Engineer: Which surface does this antibody Fv cover on its target, a Microbacterium gamma-glutamylcyclotransferase AIG2-like domain-containing protein?

Analyst: A glutamate-rich patch of helices and loops, dotted with aromatic residues, leucines and arginines. All structures and outcomes here come from computation, so real binding may differ.

Engineer: The target sequence is: MTFPHATVPLFVYGSLRPGMALWGAIAPHVDESRPASVAGRLHWHEGGEWPLLLTGGTDRVRGELLSLRPGDEVNRVIVDEELLYGYDARWLPVATDDGEEHAALVLVWPRETELGPRIAGNDFSGVTRGED

The starting Fv, numbered sequentially along each chain, is: VH: EVQLQESGPSLVKPSQTLSLTCSVTGDSITRRGWSWIRKFPGNKLEYMGYIGWNGNTNYHPSLKSRISITRDTSKNQYYLQLNSVTTEDTATYYCARDMFIYWGQGTSVTVSS VL: DIVLTQSPATLSVTPGDSVSLSCRASQSIKDALHWYQQKSHESPRLLIKYTNQLLSGIPSRFSGSGSGTDFTLSINSVETEDFGMYFCQQSAKSPRTFGGGTKLEIK

The predicted pose of the binder on its target:
């Protein structure tokens, strides 16, 4: 998949969130970050320490909606690596905390294998602060 | 672009601790997860465990009492310690980034008196 | 642990032959089966992830198929650089496990 050549709305819920491990790689390309949620549920990866988002249901996944400019580093981190790890990019409705709804790209886990336990509160930020 | 390189002794005596270093270039070890895998004589591969981007570890249950995986983020290195080795620990040891797309070249370790 | 059984243990072929390598899981792993190549004195190289997803840079003569417990790696018209060991690996259930390998060798 080729990432869009224009500024794109991207919902992030894991390592790409502000303050998380991959944020520094994309932050120079972010015009705006807004608190947001998407319908779904988060699991730990069964074999690793990162989140998987499964779509559907009534639960909300906590994250940020980014306005993300294109660039080589964005392509490398998202296209060359995240999709390699088995995520799909899908357009989904994302609700910002101020009550707006936006169509945005979301990296979803498209299968029911490799699922570890649910992530408490559907919010990855609470577990990445070294308090596990 | 991402490169991993194992280093350490090629010969270890039984009952000693095997200590290996994985040096990583082209990526930060504070991103993703970083694993140790070994290949025994006879071509059997065994996943040993990992250290995550956040420093948390997960170990194969059969090794849990003897294994330690640690890191030094300032050197961009992570390490394997395997305690109380026996001749059955003779193997080629690889470091790898999850999901095992990037591997080191491997280092051969013999456990012998 | 999920046991992966690869067959045959050795497959002797002439360049240009087409071959199939089998991996059977002791219980369903759905699509979470991956294929690696390892040539002499090299590290393993991921060829195919999730049954049939060919990695970038891997020749199109490689393909994967199967589901559940029975999986196949196919090589259409084997080339001389293809000789070596082939391993399957499952990620559906901890611990992650590898098959015992198939050696592809020149006849």
């Amino acid at each position: 998949m080729t990432f869009p050549h224009a500024t794109v709305p991207l919902f992030v819920y894991g390592s790409l969130r502000p303050g998380m491990a991959l944020w520094g790689a994309i932050a120079p390309h972010v015009d705006e970050s807004r608190p947001a949620s998407v319908a779904g549920r988060l699991h730990w990866h069964e074999g690793g320490e990162w989140p998987l988002l499964l779509t559907g249901g009534t639960d909300r996944v906590r994250g940020e909606l980014l306005s993300l400019r294109p660039g080589d580093e964005v392509n490398r981190v998202i296209v060359d690596e995240e999709l390699l790890y088995g995520y799909d990019a899908r357009w989904l409705p994302v609700a910002t905390d101020d009550g707006e709804e936006h169509a945005a790209l979301v990296l979803v886990w498209p299968r029911e294998t490799e699922l570890g336990p649910r992530i408490a509160g559907n919010d990855f930020s609470g577990v990445t602060r070294g308090e596990d | 672009e991402v490169q991993l390189q194992e280093s350490g002794p090629s010969l270890v005596k039984p009952s000693q601790t095997l200590s290996l270093t994985c040096s990583v270039t082209g990526d930060s070890i504070t991103r993703r997860g970083w694993s140790w895998i070994r290949k025994f004589p006879g071509n059997k591969l065994e996943y040993m465990g990992y250290i995550g981007w956040n420093g948390n570890t997960n170990y194969h249950p059969s090794l849990k009492s003897r294994i330690s995986i640690t890191r030094d983020t300032s050197k961009n290195q992570y390490y394997l310690q395997l305690n109380s080795v026996t001749t059955e620990d003779t193997a080629t040891y690889y470091c790898a980034r999850d999901m095992f797309i990037y591997w080191g070249q491997g280092t051969s370790v013999t456990v012998s008196s | 642990d999920i046991v992966l059984t690869q067959s045959p243990a050795t497959l002797s072929v002439t360049p240009g032959d087409s071959v199939s390598l089998s991996c059977r899981a002791s219980q369903s792993i759905k699509d979470a089966l991956h294929w690696y190549q390892q040539k002499s004195h090299e590290s393993p190289r991921l060829l195919i992830k999730y049954t049939n997803q060919l990695l970038s840079g891997i020749p199109s003569r490689f393909s994967g198929s199967g589901s559940g417990t029975d999986f196949t790696l196919s090589i259409n018209s084997v080339e001389t650089e293809d000789f070596g060991m082939y391993f399957c690996q499952q990620s559906a259930k901890s611990p992650r496990t590898f098959g015992g390998g198939t050696k592809l060798e020149i006849k």

How does light-chain S94E fare?

Analyst: About equally, by prediction. In CDR-L3, serine's hydrogen bond to target Glu46 gives way to packing against Glu46 and Gly47. The position seems tolerant, even of an acid beside an acid. The starting design remains our template.

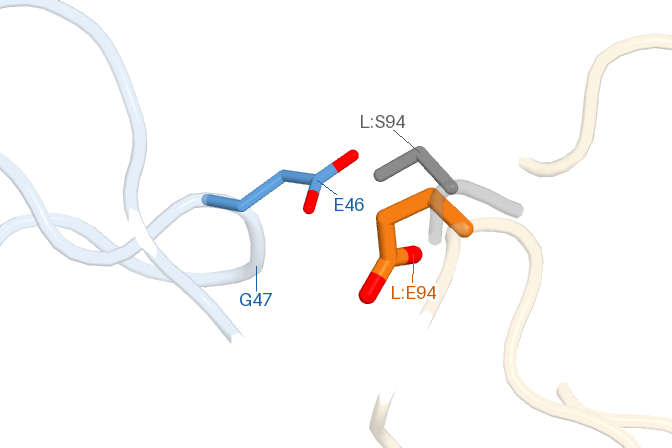
Light-chain S94E beside target Glu46 and Gly47, with the old side chain gray, the new one orange and target residues blue. Dashes in these pictures mark polar contacts in a single prediction; the description keeps to bonds found in a majority of the models.

Engineer: Which way does heavy-chain W53F with light-chain Y50R and S94E move binding?

Analyst: Sharply downward in the prediction, with no reliable placement of the Fv. In the template, heavy-chain Trp53 hydrogen-bonds to the backbone of target Glu49, which phenylalanine's ring cannot do. Light-chain Tyr50 lies against target Gly86, Trp109, Arg111 and Glu114, where arginine might be repelled by Arg111. Either could contribute, since S94E alone is tolerated.

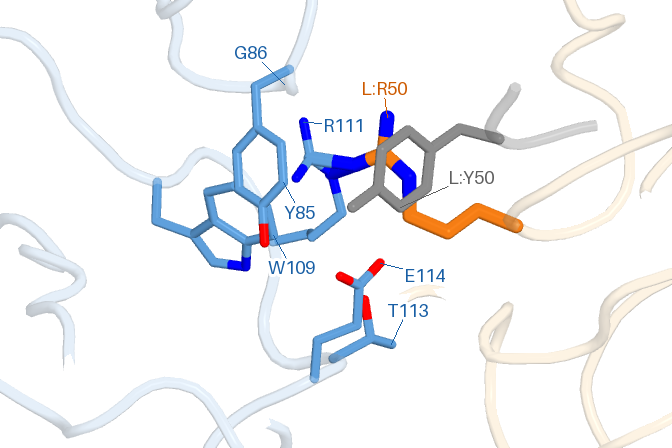
Light-chain Y50R among target Tyr85, Gly86, Trp109, Arg111, Thr113 and Glu114.

Engineer: Would light-chain I29L with A92E bind weaker or stronger?

Analyst: Stronger, the model suggests. Position 29 only grazes target Thr113 either way, but Glu92 reaches further than alanine and hydrogen-bonds to the backbone of target Glu114. Light-chain Lys30 and Asp31 also gain hydrogen bonds to that loop, possibly securing it. This candidate becomes the template.

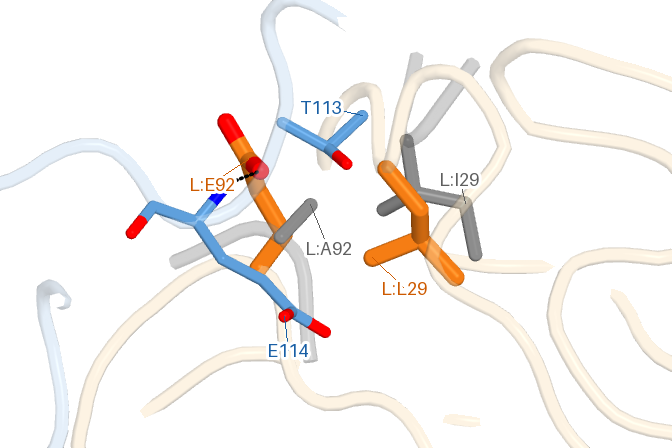
Light-chain A92E and I29L near target Thr113 and Glu114.

Engineer: Is heavy-chain R31L with R32L better or worse?

Analyst: Predicted to be much worse. In CDR-H1, Leu31 still touches target Leu22, but Leu32 loses arginine's salt bridges to target Glu81 and Glu82 and its packing on Leu22 and Tyr85. Removing two positive charges beside an acidic helix is a plausible cause.

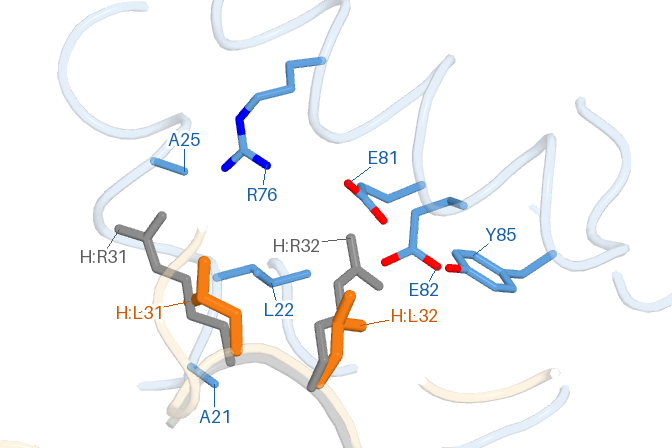
Heavy-chain R31L and R32L facing target Leu22, Arg76, Glu81, Glu82 and Tyr85.

Engineer: Would heavy-chain M99I hold the target more firmly?

Analyst: No, the expected grip is about as before. Both hydrophobic side chains rest against target Tyr85 from CDR-H3, so the exact shape seems to matter little.

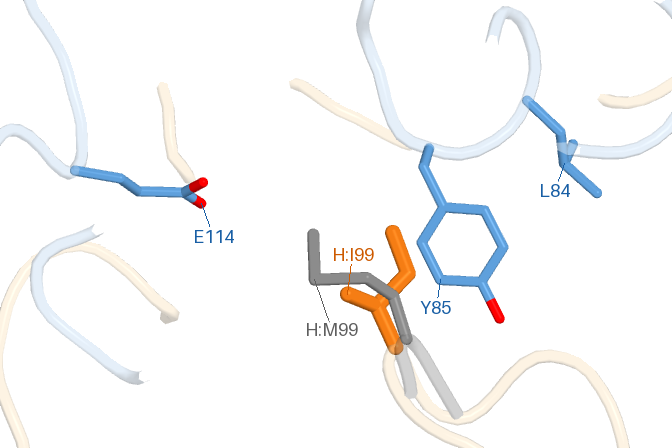
Heavy-chain M99I near target Leu84, Tyr85 and Glu114.

Engineer: How does heavy-chain W53Y with light-chain S94T fare?

Analyst: They come out about level in the model. Tyr53 loses tryptophan's contact with target Phe124 but keeps the Ala21 packing and the bond to Glu49's backbone. Thr94 retains serine's hydroxyl and its bonds to target Glu46. The template stays.

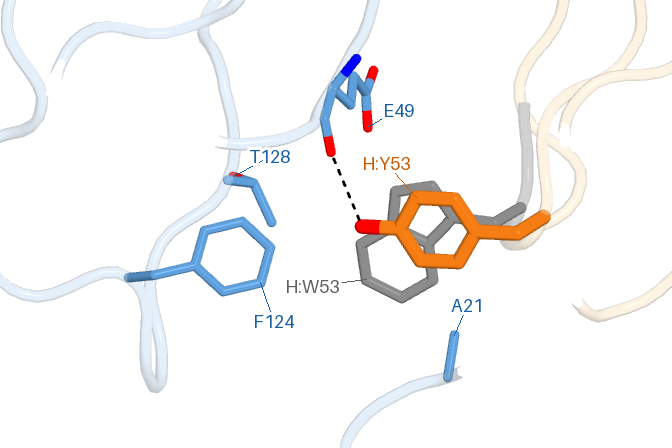
Heavy-chain W53Y near target Ala21, Glu49, Phe124 and Thr128.

Engineer: Where does light-chain L29I move binding?

Analyst: It is predicted to stay put. Restoring isoleucine removes only a glancing touch on target Thr113 at this position, which suggests that A92E supplies the earlier gain. The template keeps Leu29.

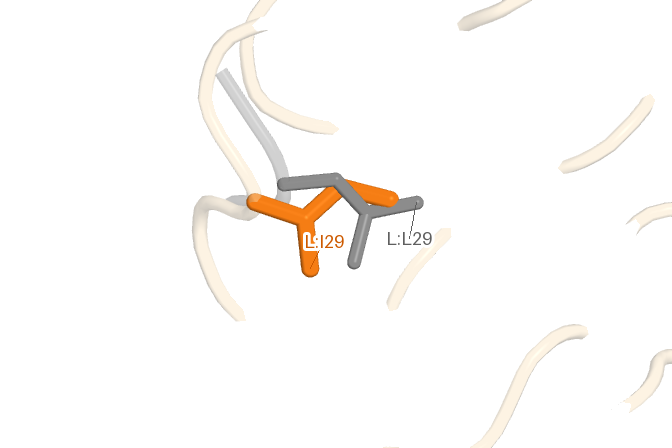
Light-chain L29I, with no target residue close enough to be drawn.

Engineer: Weaker or stronger with heavy-chain N56H and R97K plus light-chain S94T?

Analyst: Stronger, by prediction. His56 and Thr94 preserve the hydrogen bonds to target Glu49 and Glu46, respectively. Lys97 keeps the salt bridge to target Glu81, though it sits near positive Arg76 and drops arginine's bond to Tyr85. Heavy-chain Asp98 now packs on Tyr85 and bonds to it through its side chain instead of its backbone. No single mutation can take the credit, and all three enter the template.

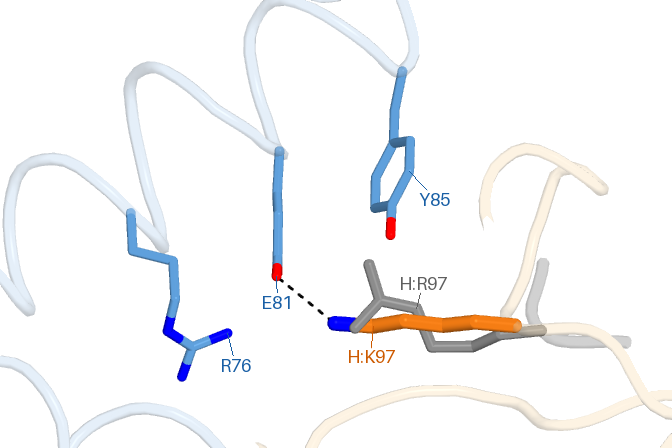
Heavy-chain R97K beside target Arg76, Glu81 and Tyr85.

Engineer: Is light-chain H34N with S91I better or worse?

Analyst: Neither, in the prediction. Position 34 loses a marginal contact with target Glu114, and Ile91 packs against that residue without serine's hydrogen bond. The bond appears dispensable, although new contacts elsewhere may compensate.

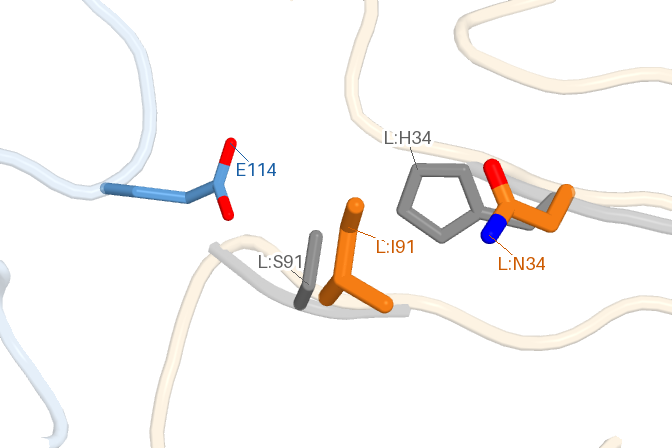
Light-chain S91I and H34N near target Glu114.

Engineer: Would heavy-chain Y50N, K97R and D98H together hold more firmly?

Analyst: No, less firmly, according to the model. Small Asn50 loses tyrosine's packing against target Trp50. His98 touches that tryptophan but gives up aspartate's contacts with target Tyr85, while Arg97 keeps the Glu81 salt bridge and regains its Tyr85 bond. The three effects cannot be separated.

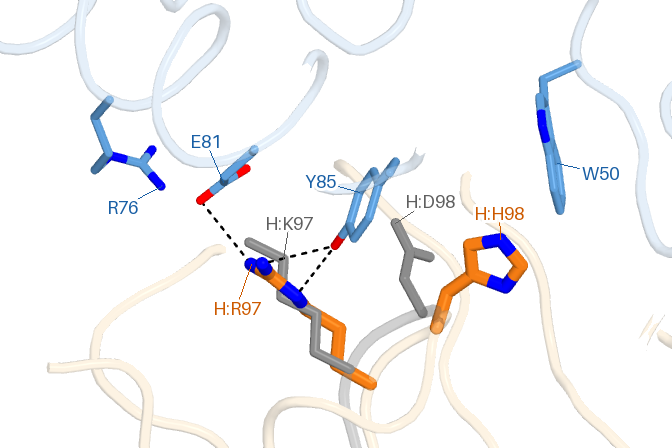
Heavy-chain K97R and D98H near target Trp50, Arg76, Glu81 and Tyr85.

Engineer: How does light-chain Y50F fare?

Analyst: About the same, as modelled. Phenylalanine loses the hydrogen bond to target Glu114 but still packs against Trp109, Arg111 and Glu114, and touches Gly86. This CDR-L2 position seems to need the ring more than the hydroxyl.

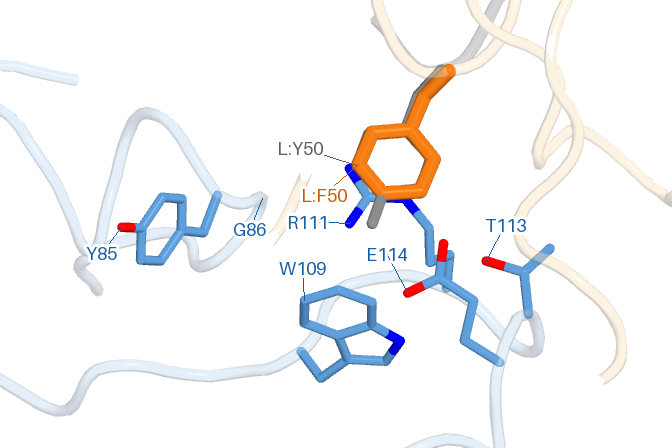
Light-chain Y50F among target Tyr85, Gly86, Trp109, Arg111, Thr113 and Glu114.

Engineer: In what direction does heavy-chain R31F move binding?

Analyst: The predicted direction is downward. The template's Arg31 packs on target Leu22 and Ala25 and forms a salt bridge with Glu73. Phenylalanine touches Leu22 and Glu81 but cannot pair with an acid, and heavy-chain Arg32 loses its own bridge to Glu81. Those losses probably outweigh escaping the like charge of target Arg76.

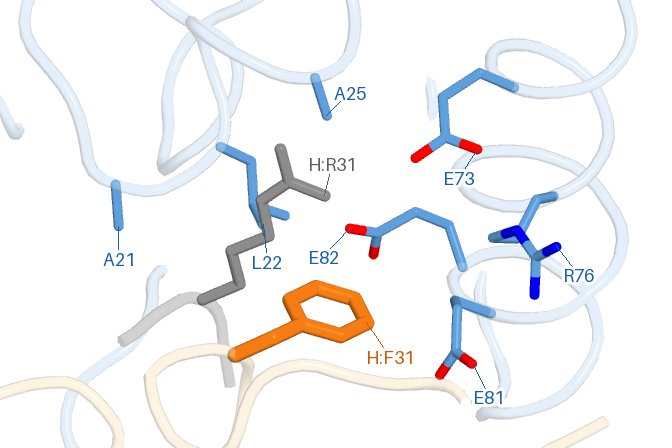
Heavy-chain R31F near target Leu22, Ala25, Glu73, Arg76 and Glu81.

Engineer: Would heavy-chain R31L with light-chain D31Y and A32H be weaker or stronger?

Analyst: Far weaker by prediction, and the model settles on no dependable complex. The mutations remove the charges that pair with target Glu73 and Arg111, and put a bulky ring where alanine meets target Thr113. Lost pairing or crowding could be responsible.

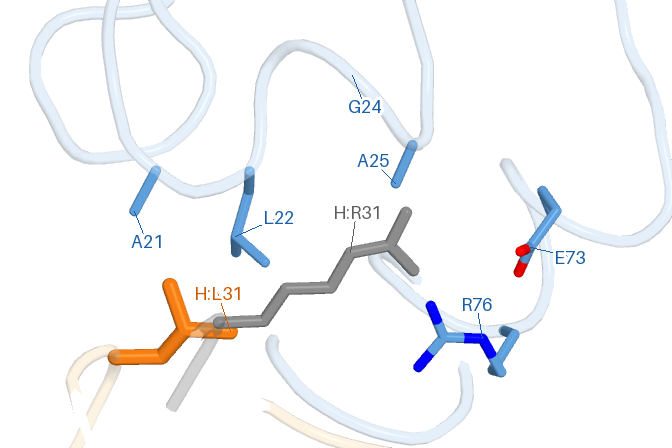
Heavy-chain R31L near target Leu22, Ala25, Glu73 and Arg76.

Engineer: Better or worse with heavy-chain M99H?

Analyst: Neither is expected. Histidine packs against target Tyr85, as methionine and isoleucine do. Neighboring Asp98 loses its Tyr85 contacts with no net cost, so those may not be essential.

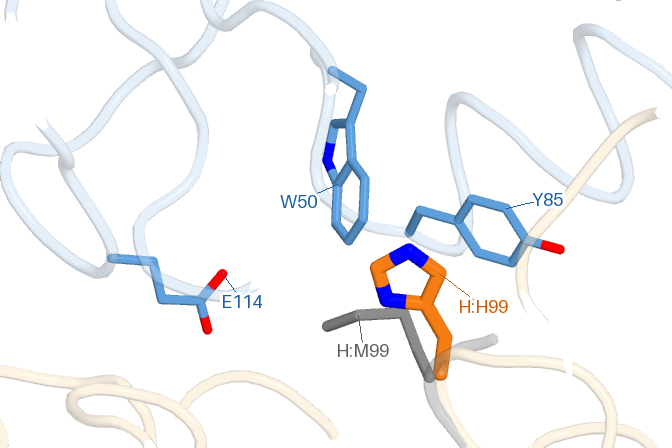
Heavy-chain M99H near target Trp50, Tyr85 and Glu114.

Engineer: Would light-chain D31E hold more firmly?

Analyst: Yes, more firmly in the prediction, though the contacts do not explain it. Aspartate's salt bridge to target Arg111 and hydrogen bond to Thr113 fade to slight touches with the longer glutamate. Heavy-chain Tyr50 meanwhile trades packing on target Trp50 for a bond to Gly47's backbone, but that also happens in a candidate that shows no gain. Glu31 joins the template.

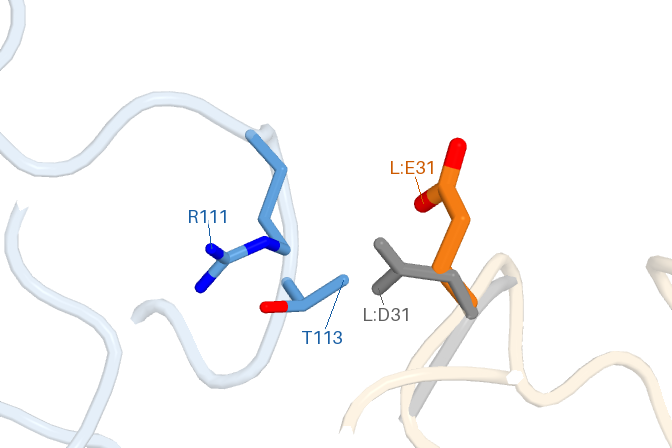
Light-chain D31E beside target Arg111 and Thr113.

Engineer: How does heavy-chain R32P fare?

Analyst: It is predicted to fare worse. Arginine bridges target Glu81 and Glu82, bonds to Val77's backbone and packs on Tyr85, whereas proline makes no lasting contact and may restrict the loop. Heavy-chain Arg31 picks up Glu81, apparently without making up the loss.

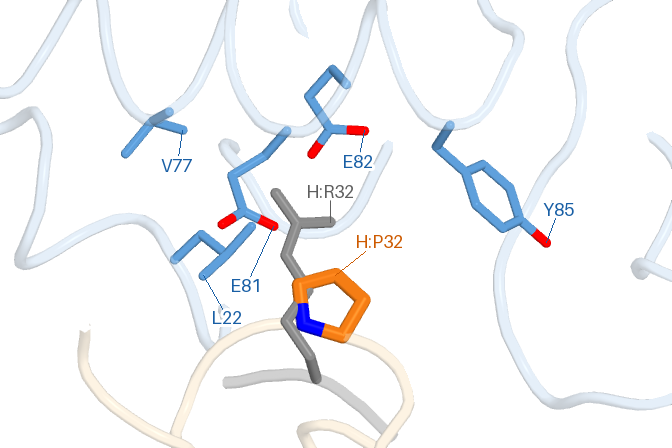
Heavy-chain R32P facing target Leu22, Val77, Glu81, Glu82 and Tyr85.

Engineer: Which design is best overall?

Analyst: The template carrying heavy-chain N56H and R97K with light-chain I29L, D31E, A92E and S94T. It is predicted to bind far better than the start, with a confidently modelled interface.

Its sequence is: VH: EVQLQESGPSLVKPSQTLSLTCSVTGDSITRRGWSWIRKFPGNKLEYMGYIGWNGHTNYHPSLKSRISITRDTSKNQYYLQLNSVTTEDTATYYCAKDMFIYWGQGTSVTVSS VL: DIVLTQSPATLSVTPGDSVSLSCRASQSLKEALHWYQQKSHESPRLLIKYTNQLLSGIPSRFSGSGSGTDFTLSINSVETEDFGMYFCQQSEKTPRTFGGGTKLEIK

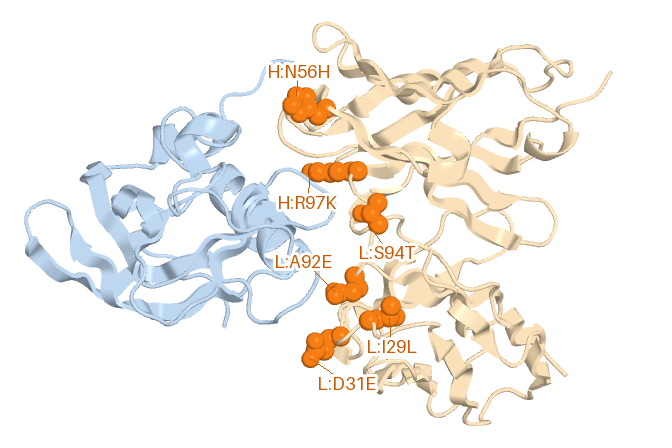
The final complex, with the target pale blue, the binder pale orange and side chains that differ from the start as orange spheres.

Engineer: What does this target want from a binder?

Analyst: The predictions favor positive charge facing target Glu73, Glu81 and Glu82, supplied by heavy-chain Arg31, Arg32 and Lys97. They favor light-chain glutamates at 31 and 92 beside the target loop from Arg111 to Glu114, and an aromatic ring at light-chain 50 against target Trp109 and Arg111. Hydrogen-bonding rings at heavy-chain 53 and 56 suit target Glu49, while light-chain Lys49 and Leu55 and heavy-chain Ile101 cover target Leu84. Heavy-chain 99 and light-chain 29, 91 and 94 tolerate the alternatives tried.

The predictions argue most clearly against replacing either CDR-H1 arginine with a nonpolar residue. With less certainty, because these mutations come only in combinations, they also discourage arginine at light-chain 50, bulky rings at light-chain 31 and 32, and losing the ring at heavy-chain 50.